# Sequence Changes at the Interface Between a Minibinder and a CBS Domain-Containing Protein

The starting design is a 63-residue minibinder that lays its second strand alongside a strand of its target, a CBS domain-containing protein.

Target sequence: MPRSITEATILRDAPTVTSSRPVSDALQLLIDSRLPAIPVVDESGAFRGIFGEREFIGALFPGYLSQLGSARFLTHSLDDTIDRRSGCVAEPVGTYANTEHVDVDVDAADAQLAEVFLHHRVLIVPVTENRRVVGVVTRTAFFRELATRVVARADDA

Starting design: HDYDDDNYRDYYFYFEYRDDDGYRRMHYVRERVPRDADPDDYFERYFRRKYPGYELLSYRYYN

In silico complex, binder last:
């Protein structure tokens, strides 16, 4: 049987962070892994949410969307924002995690992964087994594997 | 009973539930359902077994 795209693309060594750890720990993991997000887990490894680039920007700019039309927002310096909000890096990462992020079972079908990336508009999806994180699949890795299979079948036609 | 793939049908479930912290979660799973079983009954038992004490909000499936 051909491998599922999950089996072909899963990053089982992707870092995770427990929700009680500081945001600074999660940031270092993101920088080192070059992933757009990492799973946030509890002490048993059970999936709790996602922390990544979007969540960190949200921690620095709380109420960002409500401020977009303000002239004060347009003149607000990045340095001033950092000075006000840099303390967030010492707070628990669980405070800023996206707890409503989708995850997929390890046995999910290829079409279900396609549905996740198409409809949930995520860059990365946690893969779980018995609610515990066993890895992640990035949208880029999913796309590359799917595209490779599609091209191979078109060449055989 | 001998195991036989012809006695089962794949069902592709998407469901939303509320966990013990009150947060909405979304999950995808593929389940092999006995061909003569009602997939709604099957999924309700699956959810109760795998997610004890959590609230099922909605689900859909295809086969």
């Amino acid at each position: 049987m051909p491998r599922s795209i999950t089996e072909a693309t899963i990053l089982r060594d992707a870092p995770t962070v427990t929700s009680s750890r500081p945001v600074s720990d999660a940031l270092q993991l993101l920088i080192d892994s070059r992933l757009p997000a990492i799973p946030v887990v509890d002490e048993s490894g059970a999936f709790r949410g996602i922390f990544g680039e979007r969540e960190f920007i949200g921690a620095l700019f709380p109420g960002y969307l409500s401020q977009l039309g303000s002239a004060r927002f347009l003149t607000h310096s990045l340095d001033d924002t950092i000075d006000r909000r840099s303390g967030c890096v010492a707070e628990p990462v669980g405070t800023y995690a996206n707890t409503e992020h989708v995850d997929v079972d390890v046995d999910a079908a290829d079409a279900q992964l396609a549905e996740v990336f198409l409809h949930h508009r995520v860059l990365i999806v946690p893969v779980t087994e018995n609610r515990r994180v066993v890895g992640v699949v990035t949208r880029t890795a999913f796309f590359r594997e799917l595209a490779t299979r599609v091209v191979a079948r078109a060449d055989d036609a | 009973h001998d195991y036989d793939d012809d006695n089962y049908r794949d069902y592709y479930f998407y469901f939303e539930y509320r966990d013990d912290d009150g947060y909405r979660r979304m999950h995808y799973v593929r389940e092999r359902v006995p061909r003569d079983a009602d997939p709604d009954d099957y999924f309700e038992r699956y959810f109760r077994r795998k997610y004890p004490g959590y609230e099922l909000l909605s689900y859909r499936y295809y086969n």

Binder M26 and Y28 form backbone hydrogen bonds with the target strand at D103 and D105, and the Y28 ring also reaches a target helix. On one flank, binder D19, D20 and D21 form salt bridges with target R48; on the other, binder R60 pairs with target E115.

All structures and outcomes described here are computed predictions that have not been verified by measurement. Each candidate is compared with its parent, the best design so far, and all mutations are in the binder.

## 1. Y23I

With Y23I, the binder is predicted to bind about as strongly as the parent, which is kept. Isoleucine rests against target T99 as tyrosine does, suggesting that this second-strand position does not need a ring. Binder D20 loses its salt bridge to target R48 without evident cost.

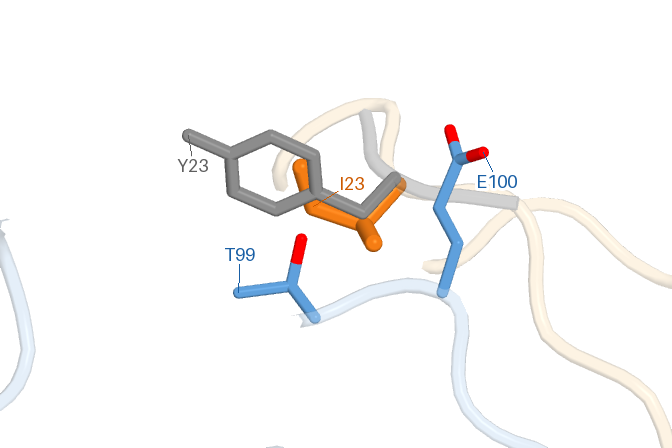
Y23I is shown near target T99 and E100, with the old side chain gray, the new one orange and target residues blue. Here and below, any dashes link polar atoms that lie close in one sampled model; the text goes by what most predictions agree on, which may be fewer bonds.

## 2. M26E

In the modelled complex, M26E binds less favorably than the parent and is discarded. Strand pairing survives, but the side chain loses contact with target E100 and H120, and binder Y14 also leaves H120. Repulsion between the new carboxylate and E100 is a plausible cause.

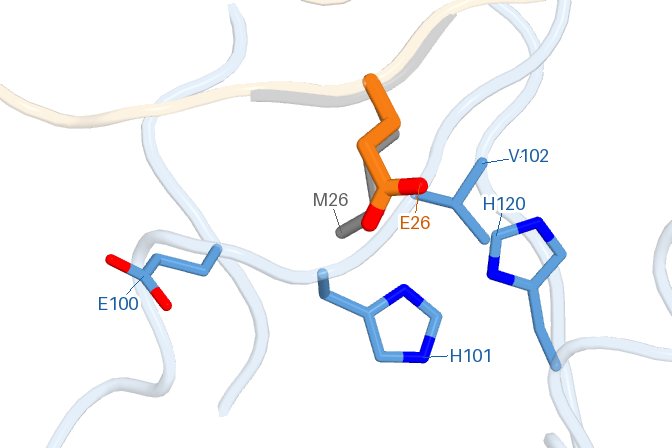
M26E is shown with target E100, V102 and H120.

## 3. E31R

The sequence containing E31R is predicted to bind more tightly and becomes the parent. Neither residue at this second-strand position touches the target consistently, so contacts do not explain the gain. The charge reversal may suit the acidic target surface around D105 and D107.

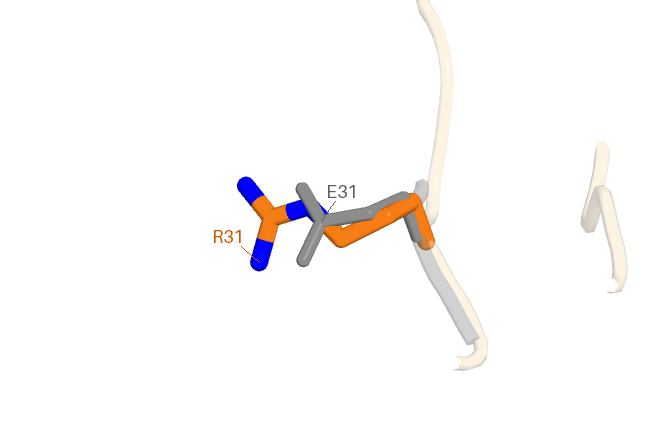
E31R is shown with no target residue close enough to draw.

## 4. M26Y

The M26Y variant is expected to bind less strongly and is set aside. Tyrosine keeps methionine's contacts with target E100 and V102 and its backbone pairing with D103, leaving the loss unexplained.

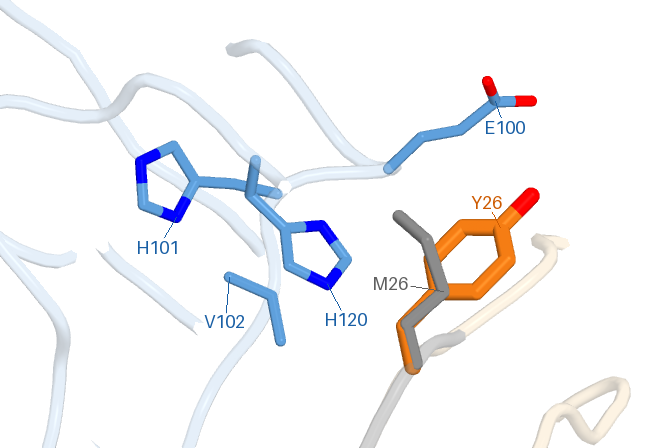
M26Y is shown with target E100, V102 and H120.

## 5. R25E

Following R25E, the binder is predicted to bind far less tightly, and the parent stands. This second-strand arginine lies against target R48, despite their like charges, and hydrogen-bonds to the backbone of R48 and T99. Glutamate cannot donate such bonds, which may contribute, although the variant cannot be placed reliably on the target.

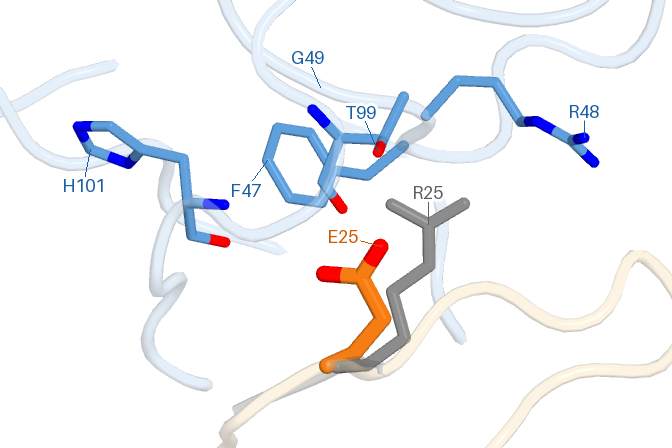
R25E is overlaid on the parent's pose near target R48 and T99.

## 6. Y12F/Y23A/H27E/Y62S

Y12F/Y23A/H27E/Y62S renders the modelled binder far less sticky toward the target and is rejected. No dependable binding geometry emerges. In the parent, H27 hydrogen-bonds to target D103 and lies against D105, so a glutamate there could be repelled, but the other mutations may share the blame.

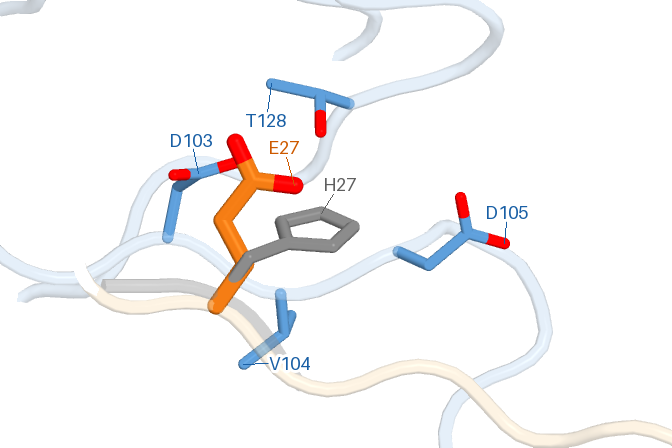
H27E is overlaid on the parent's pose near target D103 and D105.

## 7. Y12N/Y23L/R24D/R25L

With Y12N/Y23L/R24D/R25L, predicted binding is far weaker, and the parent is retained. The candidate's position on the target is uncertain. It removes both the first-strand Y12 ring, which touches target A109 and Q112, and the hydrogen-bonding side chain of R25; the individual effects cannot be separated.

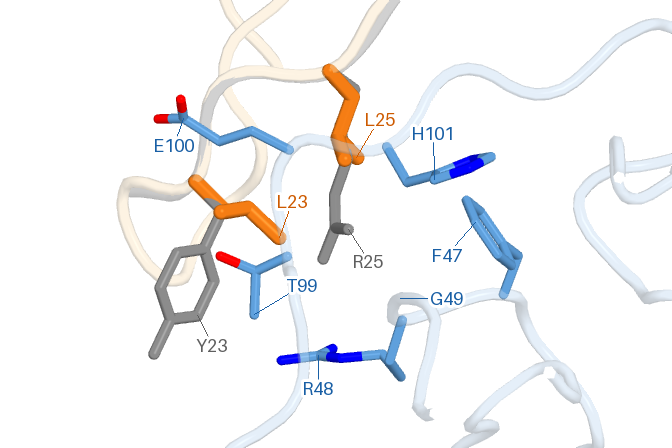
R25L and Y23L are overlaid on the parent's pose near target R48 and T99.

## 8. Y51K

In the computed complex, Y51K binds far less favorably and is dropped. The parent's loop tyrosine leans on target R131, whereas the variant has no well-defined placement. Replacing an aromatic partner for arginine with a like charge probably accounts for the loss.

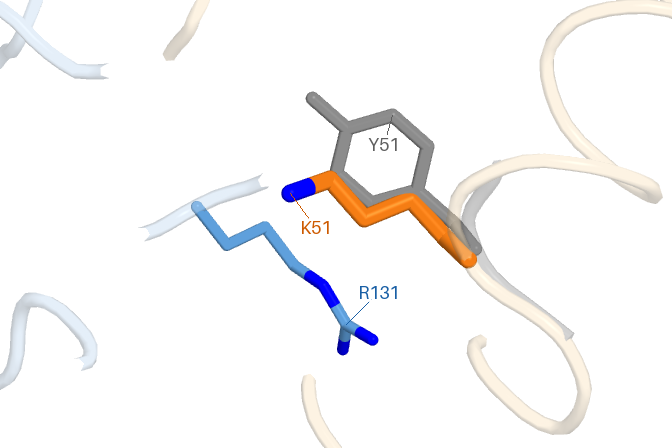
Y51K is overlaid on the parent's pose beside target R131.

## 9. H27Y

The sequence containing H27Y is predicted to bind far more loosely and is not kept. Histidine lies along target D103, V104 and D105, bonding to both the side chain and backbone of D103. The larger tyrosine may not reproduce this fit, though the variant's complex is too uncertain to tell.

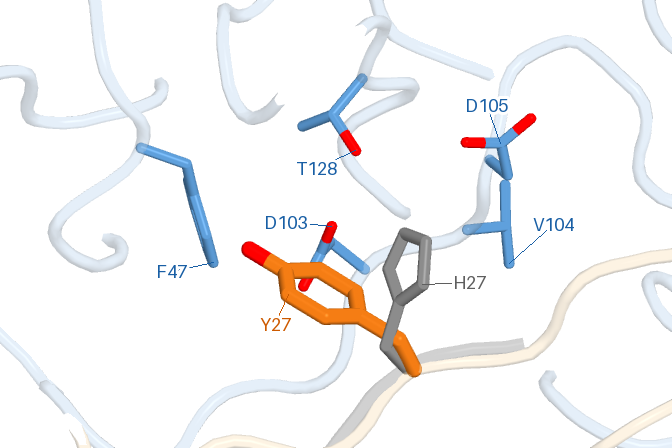
H27Y is overlaid on the parent's pose near target D103, D105 and T128.

## 10. R30L

The R30L variant is expected to bind far less strongly, so the parent remains. From the second strand, R30 hydrogen-bonds to the backbone of target D107. Leucine offers neither a side-chain donor nor a positive charge, which may be why no convincing arrangement is found.

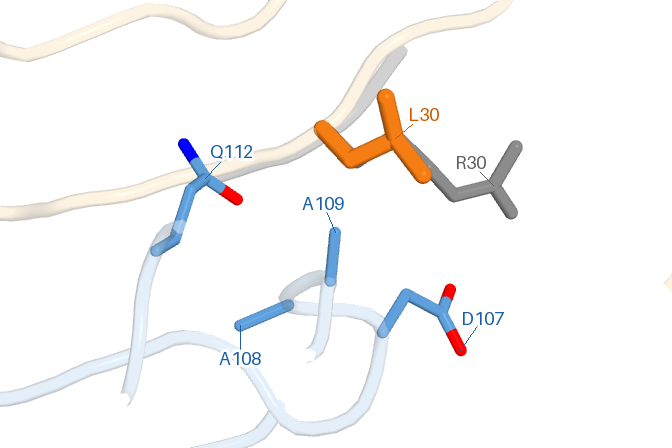
R30L is shown with target D107, A109 and Q112.

## 11. Y14F/R24L/M26F/H27R

Following Y14F/R24L/M26F/H27R, the binder is predicted to hold the target far less tightly and is discarded. The mutations alter side chains that meet target H120, V102 and D103 in the parent. Without a trustworthy structure, the loss cannot be traced to any one of them.

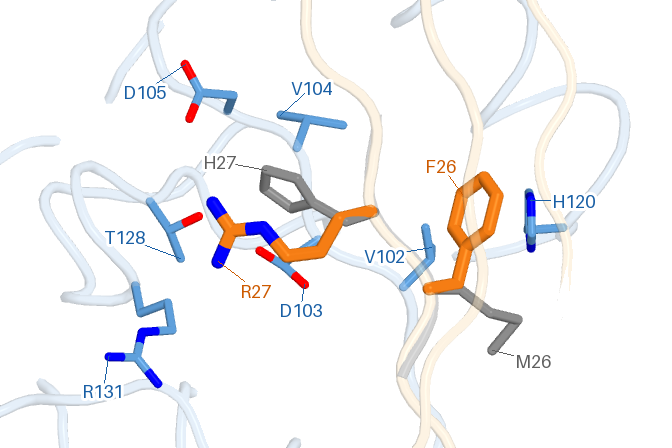
M26F and H27R are overlaid on the parent's pose near target V102, D103 and H120.

## 12. M26K

M26K makes the modelled binder stickier toward the target and is carried forward alongside E31R. Lysine preserves the contact with target V102 and the backbone pairing with D103, although it no longer rests against E100. Since glutamate and tyrosine both fare worse here, attraction to the acidic surroundings is a reasonable inference, even without a salt bridge.

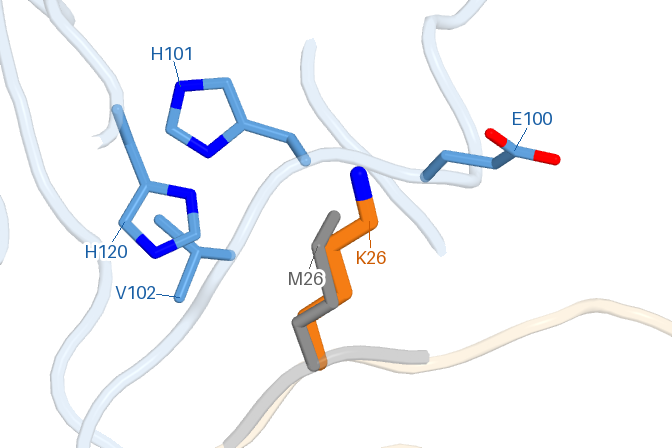
M26K is shown with target E100, V102 and H120.

## 13. Y17F/H27R/V29L/R60K

With Y17F/H27R/V29L/R60K, predicted binding is far weaker, and the parent stays. Binder R27 gains a salt bridge to target D103 and hydrogen bonds to T128 and N130, but gives up histidine's bonds to D105 and the D103 backbone. Binder L29 keeps valine's contacts, while K60 fails to hold target E115 and binder K50 and Y51 lose contacts with target R131. The new interactions apparently do not offset these losses.

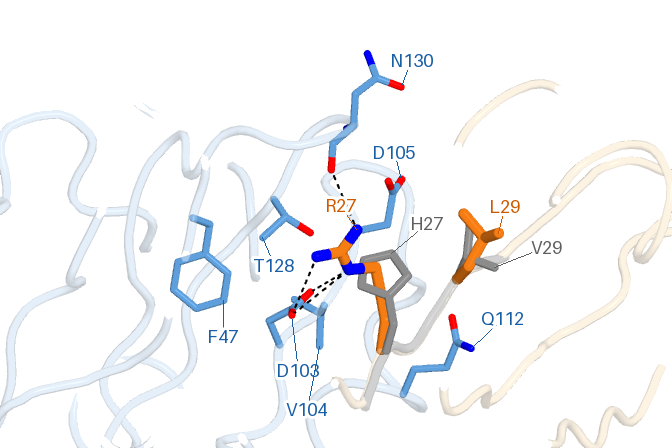
H27R and V29L are shown with target D103, D105, Q112 and T128.

## 14. R25Y/V29Y/R60S/Y62V

In the modelled complex, R25Y/V29Y/R60S/Y62V binds far less favorably and is rejected. Binder Y25 settles against target F47 and R48 without arginine's hydrogen bonds, and Y29 retains valine's contacts. On the third strand, S60 and V62 disengage from the target helix. The lost salt bridge to target E115 is a possible cause, but it is not isolated.

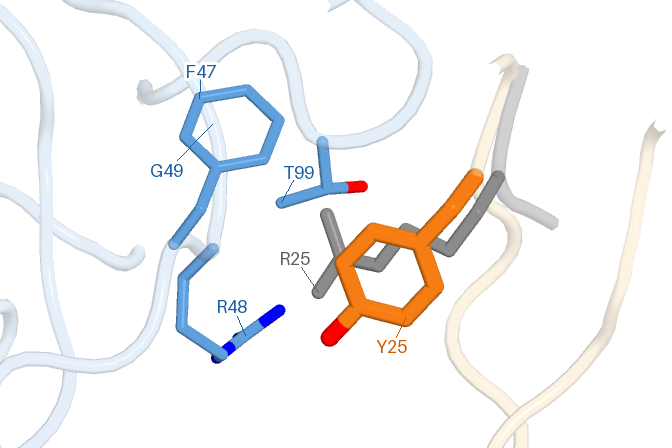
R25Y is shown with target F47, R48 and T99.

## 15. Y17T/R25F/K26R/V29N

The sequence containing Y17T/R25F/K26R/V29N is predicted to bind far more loosely and is set aside. Its second-strand mutations replace residues that touch target R48, V102 and D105. The complex is too poorly defined to show which change matters.

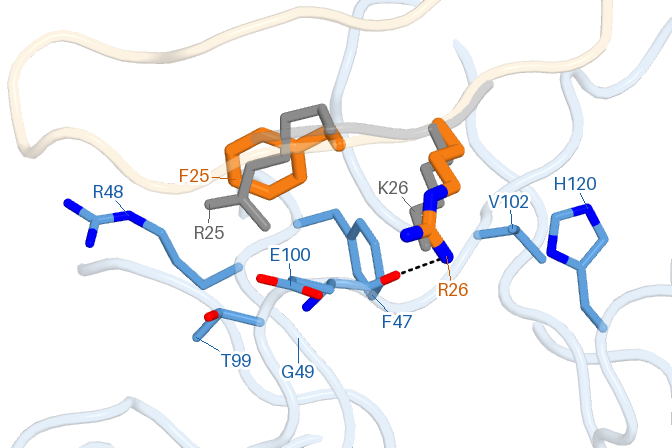
K26R and R25F are shown with target R48, E100 and V102.

## 16. E55R

The E55R variant is expected to bind about as strongly as the parent, which is retained. Neither side chain at this third-strand position makes lasting contact with the target. Added positive charge therefore does not seem to help everywhere.

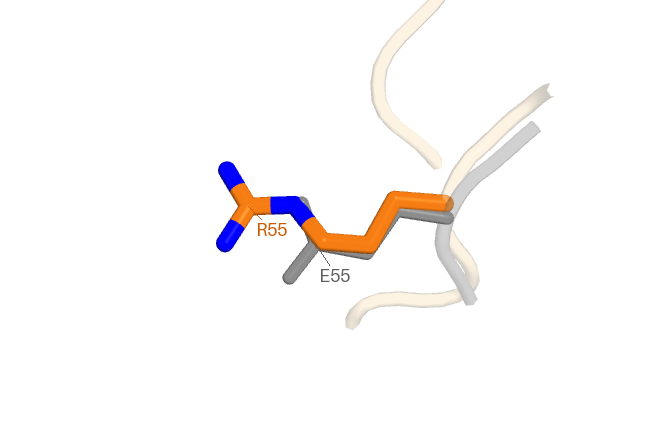
E55R is shown with no target residue close enough to draw.

## 17. Y23I/R25Y/Y54M/E55R

Following Y23I/R25Y/Y54M/E55R, the binder is predicted to bind more tightly and becomes the parent. Binder Y25 trades arginine's hydrogen bonds for packing against target F47, R48 and R131, and loop residue M54 rests on R131, which tyrosine only grazes. Binder Y17 gains a hydrogen bond to target R131 and K26 gains one to the E100 backbone, although binder H27 loses its bond to the D103 backbone.

Y23I and E55R are each neutral alone in earlier candidates, so the closer fit around R131 may explain the gain. No single mutation can be credited, and R25Y also appears in the much poorer candidate 14.

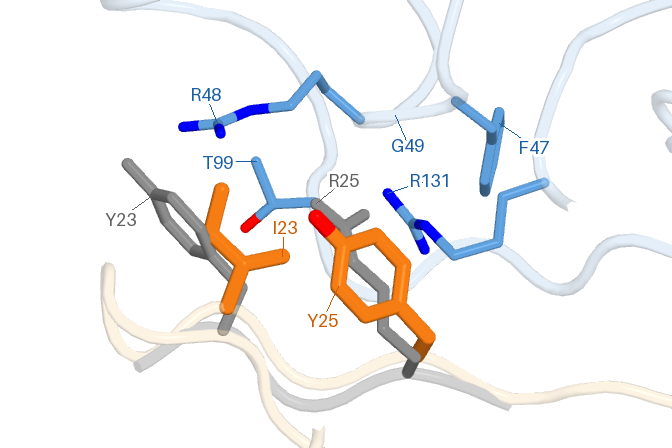
R25Y and Y23I are shown with target F47, R48, T99 and R131.

## 18. Y25N/H27Y/R31K/M54Y

Y25N/H27Y/R31K/M54Y leaves the modelled binder less sticky and is not adopted. Binder Y27 finds hydrogen bonds to target D105 and T128, but N25 keeps none of the ring's contacts, and binder Y51 and Y54 ease away from target R131. Looser packing around that arginine may be responsible, as may the replacement of histidine.

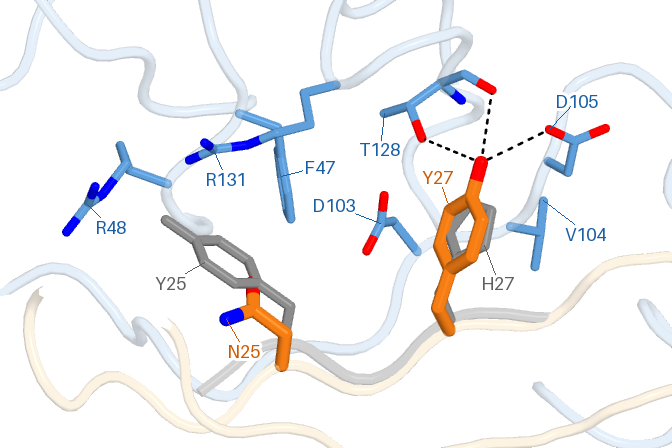
H27Y and Y25N are shown with target F47, D105, T128 and R131.

## 19. F13Y/Y17F/R60P/Y62Q

With F13Y/Y17F/R60P/Y62Q, predicted binding is far weaker, and the parent is kept. Binder Y13 preserves the backbone hydrogen bond to target Q112, but F17 lacks the hydroxyl that bonds to target R131, and P60 forfeits the salt bridge to target E115. Proline may also distort the third strand, although these effects are not separated.

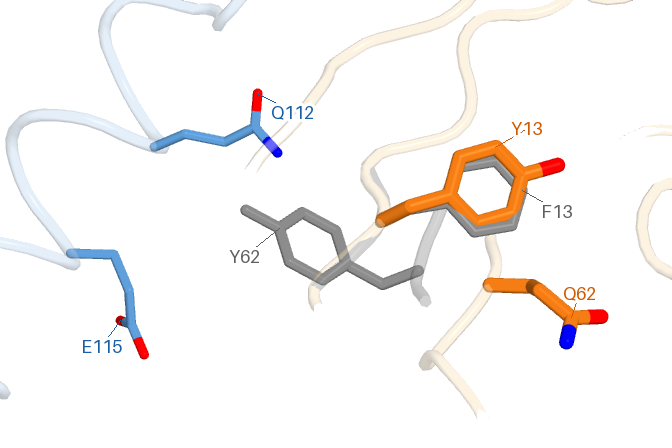
F13Y and Y62Q are shown with target Q112 and E115.

## What the target asks of a binder

The best design is candidate 17, which carries Y23I/R25Y/M26K/E31R/Y54M/E55R. It is predicted to bind far more strongly than the starting design, and its interface is modelled with confidence.

Final design: HDYDDDNYRDYYFYFEYRDDDGIRYKHYVRRRVPRDADPDDYFERYFRRKYPGMRLLSYRYYN

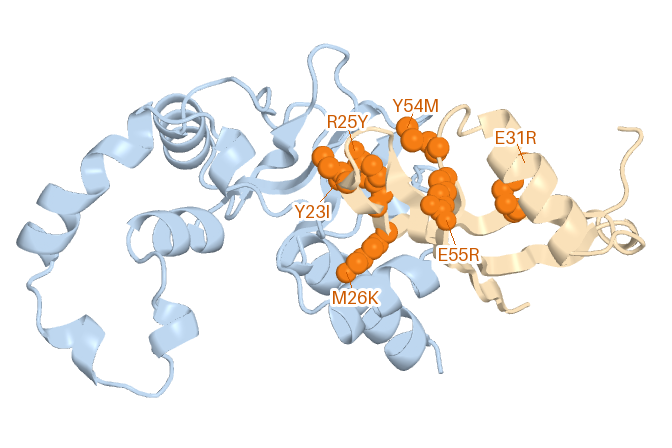
The final complex is shown with the target pale blue, the binder pale orange and side chains that differ from the start as orange spheres.

The predictions favor a binder strand paired with target D103 and D105 through positions 26 and 28. Lysine is the best residue tried at 26, and histidine at 27, where every candidate with a replacement fares worse. Binder Y28 spans the target's strand and helix, but is never varied. Arginine is favored at binder positions 30 and 31, perhaps because the nearby surface is acidic.

On the flanks, the predictions favor binder Y51 against target R131, supported by Y17, Y25 and M54, whose evidence comes only from combined mutations. Binder position 23 accepts tyrosine or isoleucine. R60 appears worth keeping opposite target E115, although it is never changed alone. The changes to avoid are glutamate at binder position 25 or 26, tyrosine at 26 or 27, leucine at 30 and lysine at 51.